# Nanobody variants against a Bacteroidota XRE family transcriptional regulator

Target, an XRE family transcriptional regulator from Bacteroidota (possibly one domain of it): MLTEIEKFVIGEVKKLRTERNMSQADLALSIGVSIGFIGKVESLRYNSKYNLNHINNIAKTLNISPKDLLPKEHL

Starting nanobody, numbered sequentially along the chain: DVQLVESGGGLVQPGGSLRLSCAASESQFGGAVPAWYRQGPGEQRELVAVIYDSGTANYADSVKGRFTISRDNAKNMVYLLMSNLRPEDTAVYYCNRPAEPPWGQGTQVTVSS

The predicted pose of the binder on its target:
């Protein structure tokens, strides 16, 4: 079961990729994972989530700090 | 302002090879993730290949084993070596950071007999 912070990170990543017109396939290619993985993560219906290495590569891809994918305060 | 200039496109027969080049007008450092995109007639732009500063590259399934992306950070150059080209590779090819405007004019690659 996904935790609140995992859902937050997934939501932020989806928001940012969508704002930049990146498909799930574009994000998957950018960070070296399968398209199916991104789909499962974003669906929130699986126990799939981003690890720290994913977060770092997503941040590099989006040209942001990894901290920008996390909430400002604890949850 | 960063200007990205693609070159190296052209007309090639099936099975042929081309090397595309992308020159950035300003220095870009190890935090950048340069990439090649392509857009075929009536299609949306798709990400083809990306390369990290470590040299690790990722490729769309449709081009794996045929295309090789590389970078030369000292020259601010990114390359795409395309081998065993097929008609479905016909597209305008663009280089950019993933999902980052602005886009260059691109370079046309046409694979036809």
């Amino acid at each position: 079961m996904l935790t609140e912070i995992e859902k937050f990170v997934i939501g932020e990543v989806k928001k940012l990729r969508t704002e930049r017109n990146m498909s799930q396939a574009d994000l998957a290619l950018s960070i070296g994972v399968s398209i199916g993985f991104i789909g499962k993560v974003e669906s929130l219906r699986y126990n799939s989530k981003y690890n720290l290495n994913h977060i770092n590569n997503i941040a590099k891809t989006l040209n942001i700090s990894p901290k920008d994918l996390l909430p400002k305060e604890h949850l | 302002d960063v200007q990205l200039v693609e070159s190296g496109g052209g007309l090639v027969q099936p099975g042929g090879s081309l090397r595309l080049s992308c020159a950035a007008s300003e220095s870009q450092f190890g935090g950048a993730v340069p990439a090649w995109y392509r857009q075929g007639p009536g299609e949306q732009r798709e990400l083809v290949a990306v390369i990290y500063d470590s040299g690790t590259a990722n490729y769309a399934d449709s081009v794996k084993g045929r295309f090789t992306i590389s970078r030369d950070n000292a020259k601010n150059m990114v390359y795409l070596l395309m081998s065993n080209l097929r008609p479905e590779d016909t597209a305008v090819y663009y280089c950019n950071r993933p999902a980052e405007p602005p886009w260059g004019q691109g370079t046309q690659v046409t694979v036809s007999s």

All structures and outcomes here were computed predictions, and none was measured experimentally.

## G31R and Y52A

With G31R and Y52A installed, the nanobody was predicted to be an inferior binder to the starting design, which remained the parent sequence. Its CDR1 exchanged a flexible glycine for a long, positively charged side chain, while CDR2 lost an aromatic ring. Neither sequence could be placed reliably on the target, so no contact explained the difference.

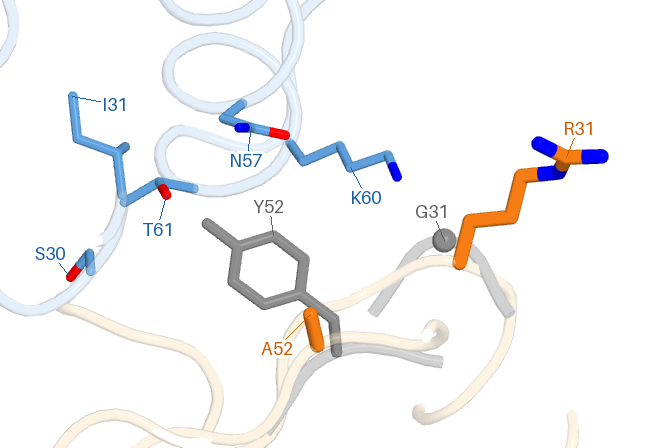
Binder changes G31R and Y52A, with old side chains in gray, new ones in orange, and target Ser30, Ile31, Asn57, Lys60 and Thr61 in blue. The close-ups each come from a single predicted structure, whose polar contacts are dashed; the description keeps to bonds found in a majority of the models.

## V33I and P98D

In the variant carrying V33I and P98D, modelled recognition of the target was poorer than in the parent sequence. Isoleucine added one carbon in CDR1, and aspartate replaced a rigid CDR3 proline with a negative charge. Losing proline can loosen a loop, but with no dependable pose for either sequence, the cause stayed open.

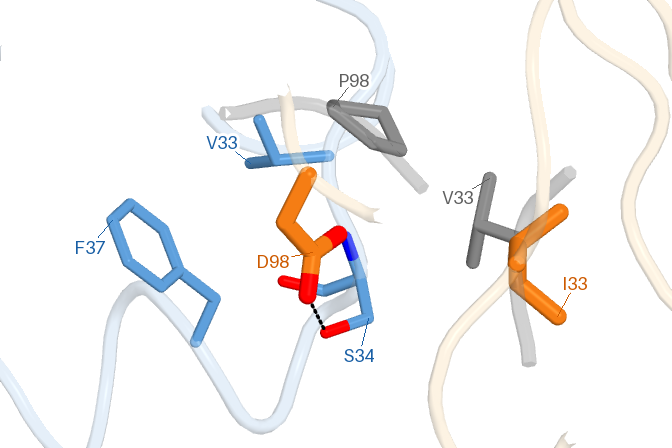
V33I and P98D near target Val33, Ser34 and Phe37, with the old binder laid onto the new pose.

## Y52D and R97K

Y52D and R97K were expected to leave the nanobody binding less tightly. A short acid replaced the CDR2 tyrosine, while the CDR3 change kept a positive charge but gave up arginine's flat guanidinium group. The binding geometry remained uncertain, and the two effects could not be separated.

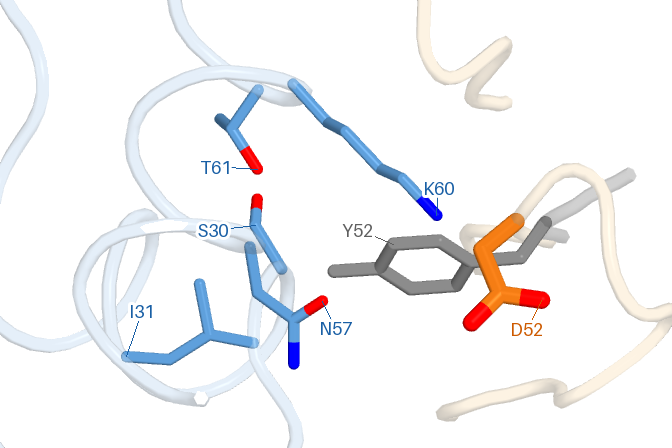
Y52D with target Ser30, Ile31, Asn57, Lys60 and Thr61.

## Y52L

Here Y52L was examined alone, and predicted binding was diminished by it. Leucine kept this CDR2 position hydrophobic but lacked tyrosine's flat ring and hydroxyl. Although no trustworthy pose emerged, the result suggested that hydrophobicity alone was not enough at binder position 52.

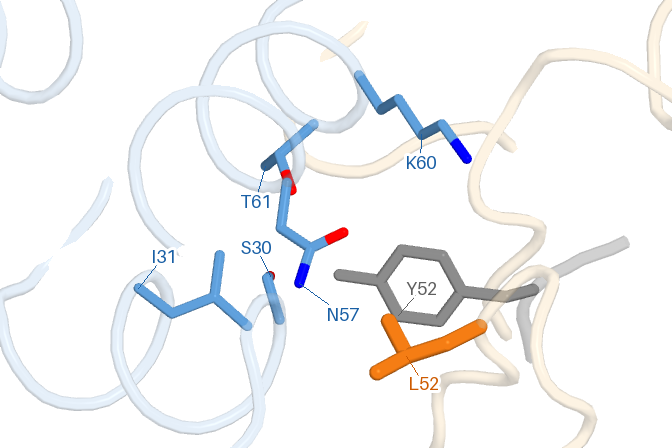
Y52L with target Ser30, Ile31, Asn57, Lys60 and Thr61.

## Y52V and Y59E

Under Y52V and Y59E, interaction with the target was computed to be disfavoured. CDR2 lost two aromatic side chains, one to a small branched residue and one to an acid. Less packing surface was a plausible cost, though the complex was too uncertain to show it.

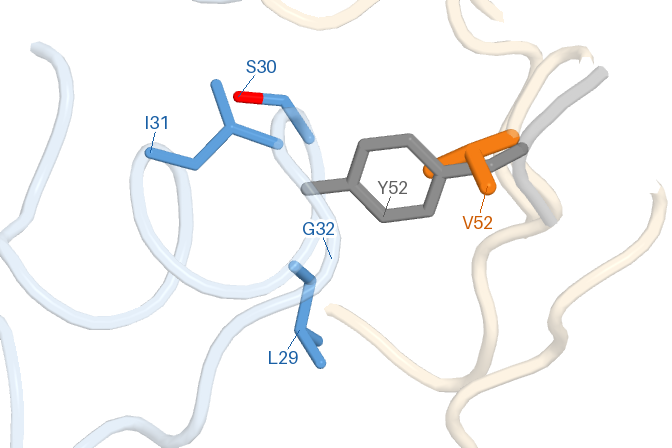
Y52V near target Leu29, Ser30, Ile31 and Gly32, with the old binder superimposed on the new pose.

## Y52D and Y59P

The pairing of Y52D and Y59P was a predicted setback. The same two CDR2 tyrosines were removed, and proline also restricted the backbone and eliminated an amide hydrogen. Again there were no reliable contacts to interpret, and the starting design stayed the parent sequence.

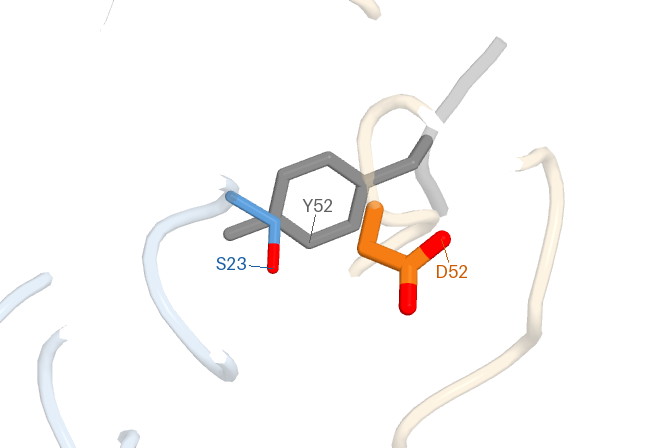
Y52D near target Ser23, with the old binder laid onto the new pose.

## Q28Y and G31T

With Q28Y and G31T installed in CDR1, the nanobody was predicted to be a superior binder, and this variant became the parent sequence. It adopted a well-defined pose, yet neither Tyr28 nor Thr31 of the binder touched the target consistently.

The benefit may therefore have been indirect. Threonine allows fewer backbone conformations than glycine and could have steadied the loop, but the tyrosine arrived with it and might equally have been responsible.

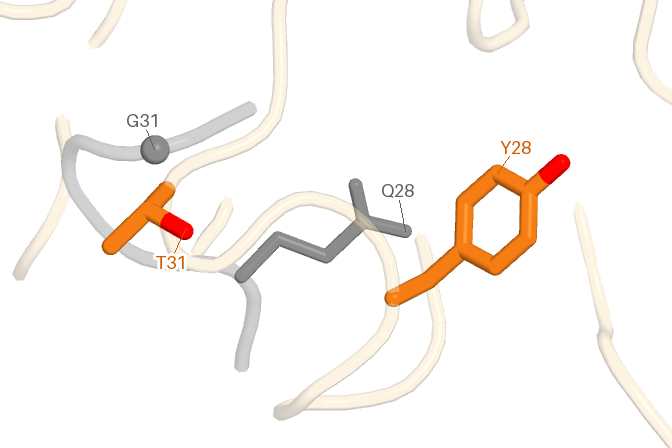
Q28Y and G31T, with no target residue close enough to be drawn.

## V33K and P98N

In the variant carrying V33K and P98N, predicted recognition was far poorer than in the parent sequence. Binder Val33 in CDR1 had rested against target Lys60, and binder Pro98 in CDR3 against target Thr61. After the changes, the nanobody had no dependable placement.

A new lysine beside target Lys60 could have caused repulsion, while asparagine replaced proline's compact nonpolar ring with a polar amide. Either might have disturbed the fit against this target helix.

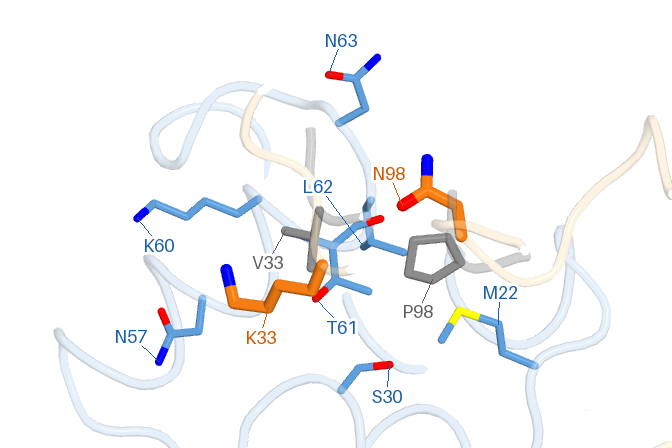
V33K and P98N with target residues including Met22, Asn57, Lys60 and Thr61.

## Y52E

Y52E was expected to leave the nanobody binding far less tightly. In the parent sequence, Tyr52 of CDR2 hydrogen-bonded to the backbone of target Ser30 and lay against target Asn57 and Lys60. With glutamate, the defined pose disappeared.

An acid near a lysine might look attractive, but a carboxylate can neither donate a hydrogen bond nor supply a broad aromatic face. The result suggested that those properties mattered more here than opposite charge.

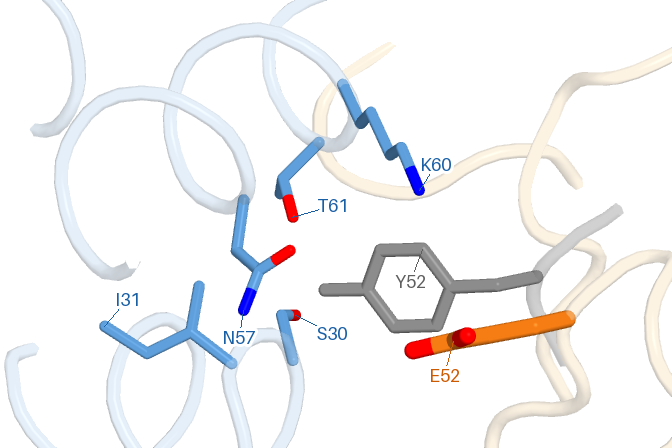
Y52E with target Ser30, Ile31, Asn57, Lys60 and Thr61.

## Y52W and A99S

Here Y52W and A99S were examined together, and modelled binding was diminished. Binder Trp52 kept the hydrogen bond to the target's Ser30 backbone and the packing against Asn57 and Lys60, but binder Asn58 lost its own bond to that backbone. In CDR3, Ala99 had nestled against target Arg20 and Met22, whereas serine only grazed Arg20.

The larger ring may have shifted CDR2, and the serine hydroxyl may have suited the methionine surface poorly. Neither change could be blamed alone.

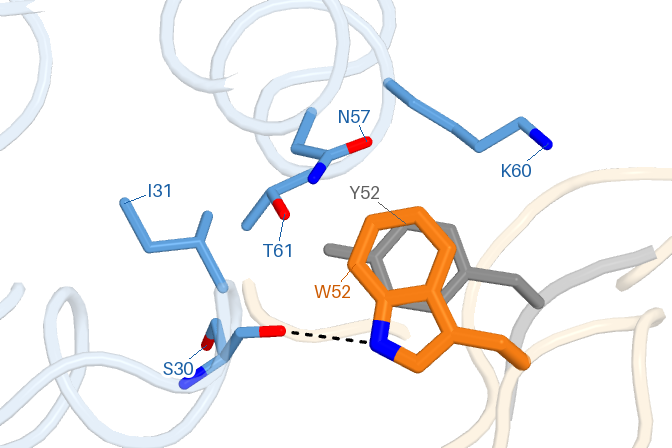
Y52W with target Ser30, Ile31, Asn57, Lys60 and Thr61.

## R97N and E100T

Under the CDR3 changes R97N and E100T, the interaction was predicted to be disfavoured. Binder Arg97 had only brushed target Asn63, while binder Glu100 had formed a salt bridge with target Arg20. Neither replacement held a lasting contact.

The losses also spread: binder Ala99 left target Met22, and binder Asn58 lost its hydrogen bond to the target's Ser30 backbone. The cost may thus have reflected a wider shift in fit as well as the missing charge pair.

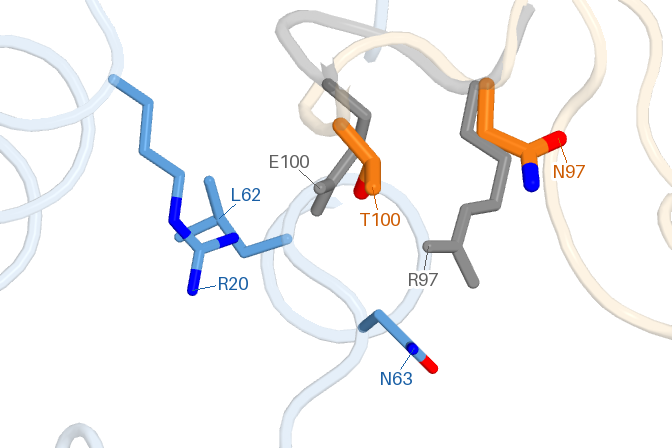
R97N and E100T with target Arg20, Leu62 and Asn63.

## N58V

N58V was predicted to be a large setback. In CDR2, Asn58 had hydrogen-bonded to the backbone of target Leu29 and Ser30 while leaning on Leu29, and the valine variant could not be positioned with confidence. Valine's side chain cannot form hydrogen bonds, and it was perhaps too short to provide much packing in exchange.

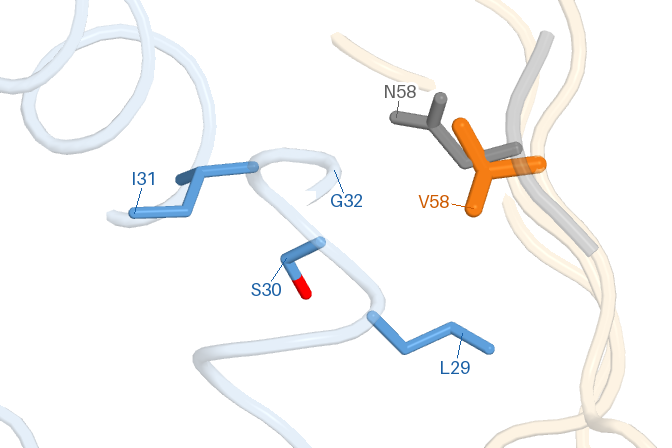
N58V with target Leu29, Ser30, Ile31 and Gly32.

## R97L and P98L

With R97L and P98L installed, the nanobody was computed to be a far inferior binder. The parent sequence's CDR3 had touched target Asn63 lightly through Arg97 and met target Thr61 through Pro98, but the variant had no settled pose.

Leucine offered nonpolar surface without proline's backbone constraint, so the loop may have lost a useful shape. Removal of the arginine could also have contributed.

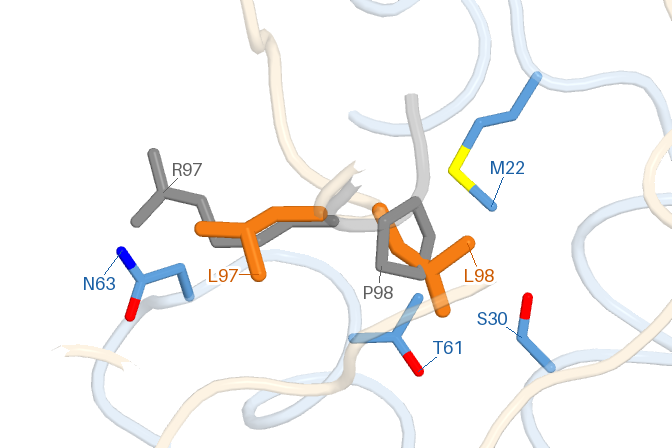
R97L and P98L with target Met22, Ser30, Thr61 and Asn63.

## Y52W and Y59R

In the variant carrying Y52W and Y59R, both in CDR2, modelled recognition was poorer than in the parent sequence. Binder Trp52 again reproduced tyrosine's contacts, and Arg59, like Tyr59 before it, only skimmed target Leu29.

The differences lay elsewhere. Binder Thr31 gained a backbone hydrogen bond to target Lys60, but binder Val50 lost contact with target Leu29, and binder Asn58 lost its bond to target Ser30. Both tryptophan variants lost that bond, hinting that the bulkier ring disturbed its neighbours, although Y52W was never tried alone.

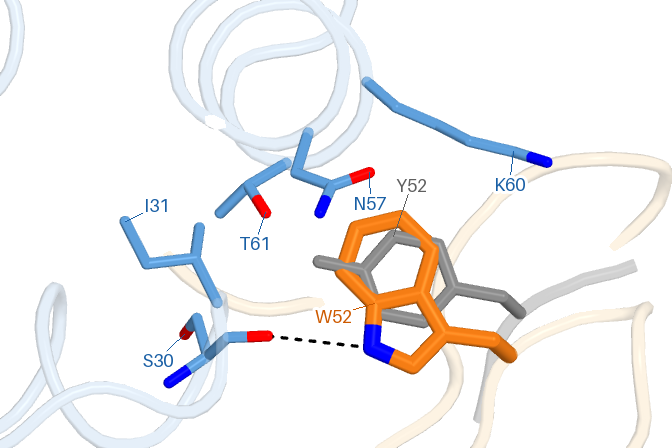
Y52W beside target Ser30, Ile31, Asn57, Lys60 and Thr61.

## N58F and E100S

N58F and E100S were expected to leave the nanobody binding far more tightly, and both entered the parent sequence. In CDR2, Phe58 gave up asparagine's hydrogen bonds to the target backbone and instead spread across target Leu29, Ile31 and Gly32. In CDR3, Ser100 lost the salt bridge to target Arg20 and made no stable contact. Binder Tyr52 also gained a hydrogen bond to target Thr61.

Glycine leaves the backbone exposed, and beside leucine and isoleucine it can offer a good seat for a flat ring. Phenylalanine plausibly covered a surface that valine could not reach, while exposed salt bridges often contribute little because water competes for both charges. Still, no variant isolated either change, so the gain belonged to the pair.

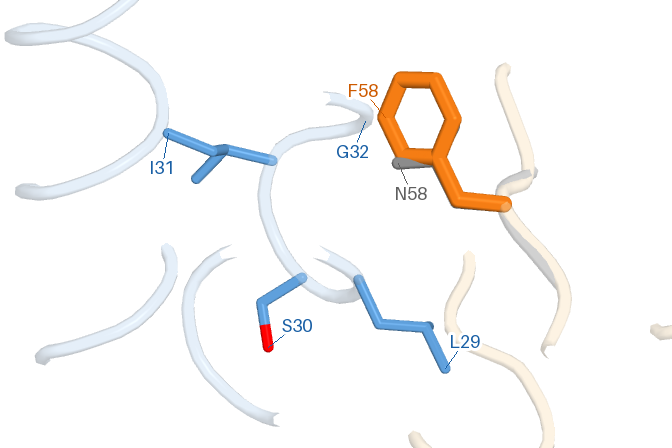
N58F with target Leu29, Ser30, Ile31 and Gly32.

## P34M

Here P34M was examined. Predicted binding was enhanced, and the change was carried forward. Neither proline nor methionine at this CDR1 position made persistent contact with the target, but nearby binder Ala32 now settled against target Lys60. Releasing the proline constraint, or altering packing within the nanobody, may have let the loop approach the target more closely.

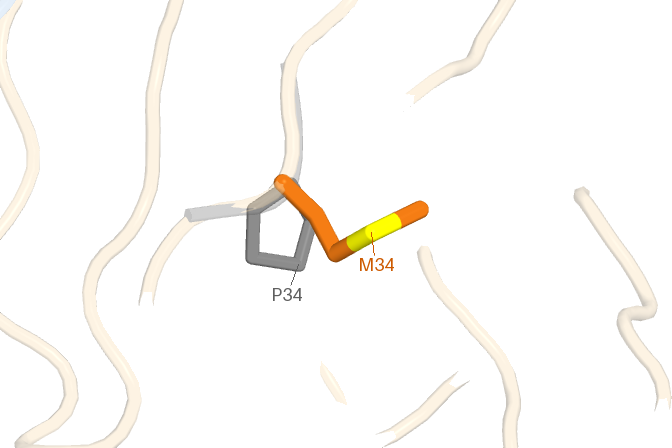
P34M, with no target residue near enough to be drawn.

## V50T and D53S

Under the CDR2 changes V50T and D53S, the modelled interaction was strongly disfavoured. Binder Val50 had packed against target Leu29 and Ser30, and binder Asp53 had formed a salt bridge with target Lys60. The variant no longer had a reliable pose.

Threonine resembles valine in shape but would bring a hydroxyl to a partly nonpolar contact, and serine cannot balance lysine's charge. Either change, or both, could have accounted for the drop.

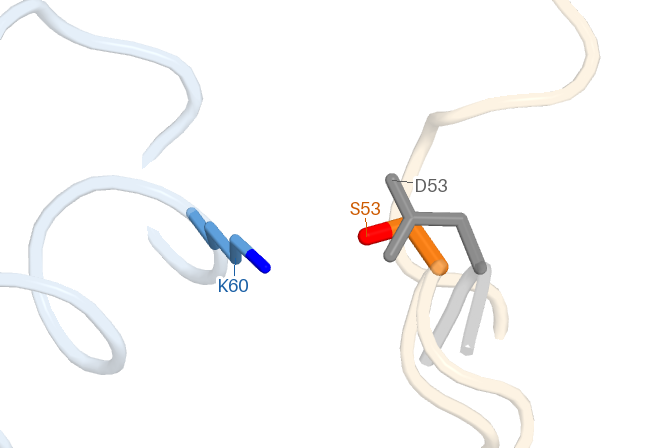
D53S near target Lys60, with the variant laid onto the earlier design's pose.

## F58Y

F58Y was a predicted setback. The CDR2 ring still covered target Leu29, Ile31 and Gly32, but binder Val50 lost its packing against Leu29. Since tyrosine added only a hydroxyl, that group may have been costly to remove from water or may have nudged the neighbouring contact apart.

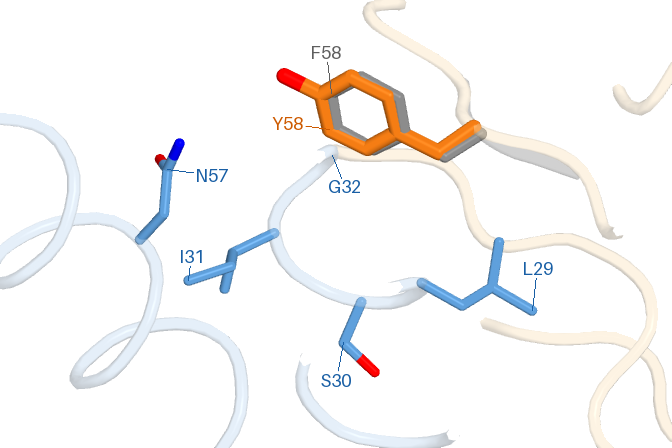
F58Y with target Leu29, Ser30, Ile31, Gly32 and Asn57.

## P98Y

With P98Y installed in CDR3, the nanobody was predicted to be a far inferior binder, and proline was retained. Binder Tyr98 kept the contact with target Thr61 and added packing and a hydrogen bond with target Asn63, while binder Ala32 lost contact with target Lys60.

These contacts did not readily explain so large a drop. Every variant that replaced Pro98 fared worse, consistent with a role for its small, rigid ring in shaping CDR3.

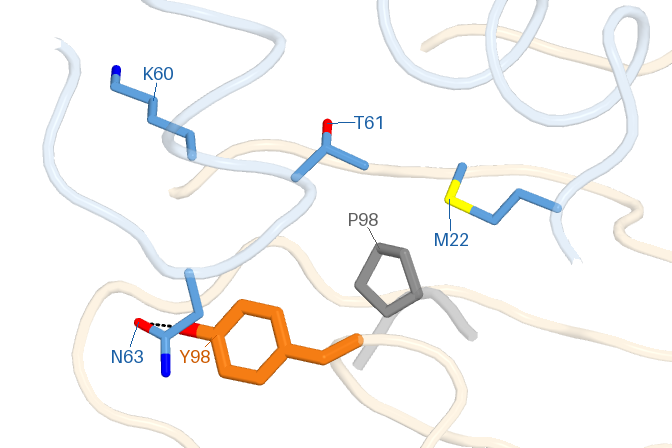
P98Y with target Met22, Lys60, Thr61 and Asn63.

## Q28Y, G31T, P34M, N58F and E100S combined

The best design carried these five changes and was predicted to bind far better than the starting nanobody.

Its sequence: DVQLVESGGGLVQPGGSLRLSCAASESYFGTAVMAWYRQGPGEQRELVAVIYDSGTAFYADSVKGRFTISRDNAKNMVYLLMSNLRPEDTAVYYCNRPASPPWGQGTQVTVSS

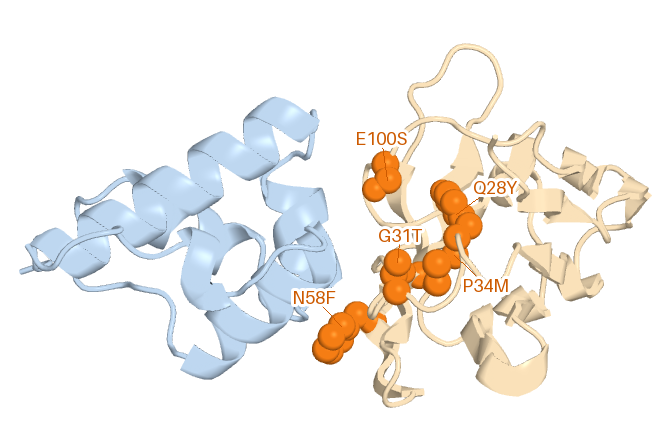
The whole final complex, with the target in pale blue, the binder in pale orange and side chains that differ from the start as orange spheres.

## What the predictions favoured

The predictions favoured an interface built around two aromatic residues in CDR2. Position 52 suited tyrosine, which packed against target Asn57 and Lys60 and hydrogen-bonded to target Thr61 and the Ser30 backbone. Position 58 suited phenylalanine, lying over target Leu29, Ile31 and Gly32. Nonpolar binder Val50 and framework Leu47 also met target Leu29, with Leu47 reaching target Asp26 as well.

Around target Lys60, the preferred binder combined small nonpolar side chains, Ala32 and Val33, with the negative charge of Asp53. Its CDR3 placed compact Pro98 on target Thr61 and Ala99 on target Met22, and needed no salt bridge from position 100. Met34 and the pair Tyr28 and Thr31 appeared to help the binder indirectly.

The predictions argued against replacing binder Tyr52 or Pro98, and against valine or tyrosine at position 58. On the less direct evidence of paired changes, they also discouraged a positive charge at binder position 33, polar side chains at 50 and 99, and the loss of Asp53, Tyr59 or Arg97.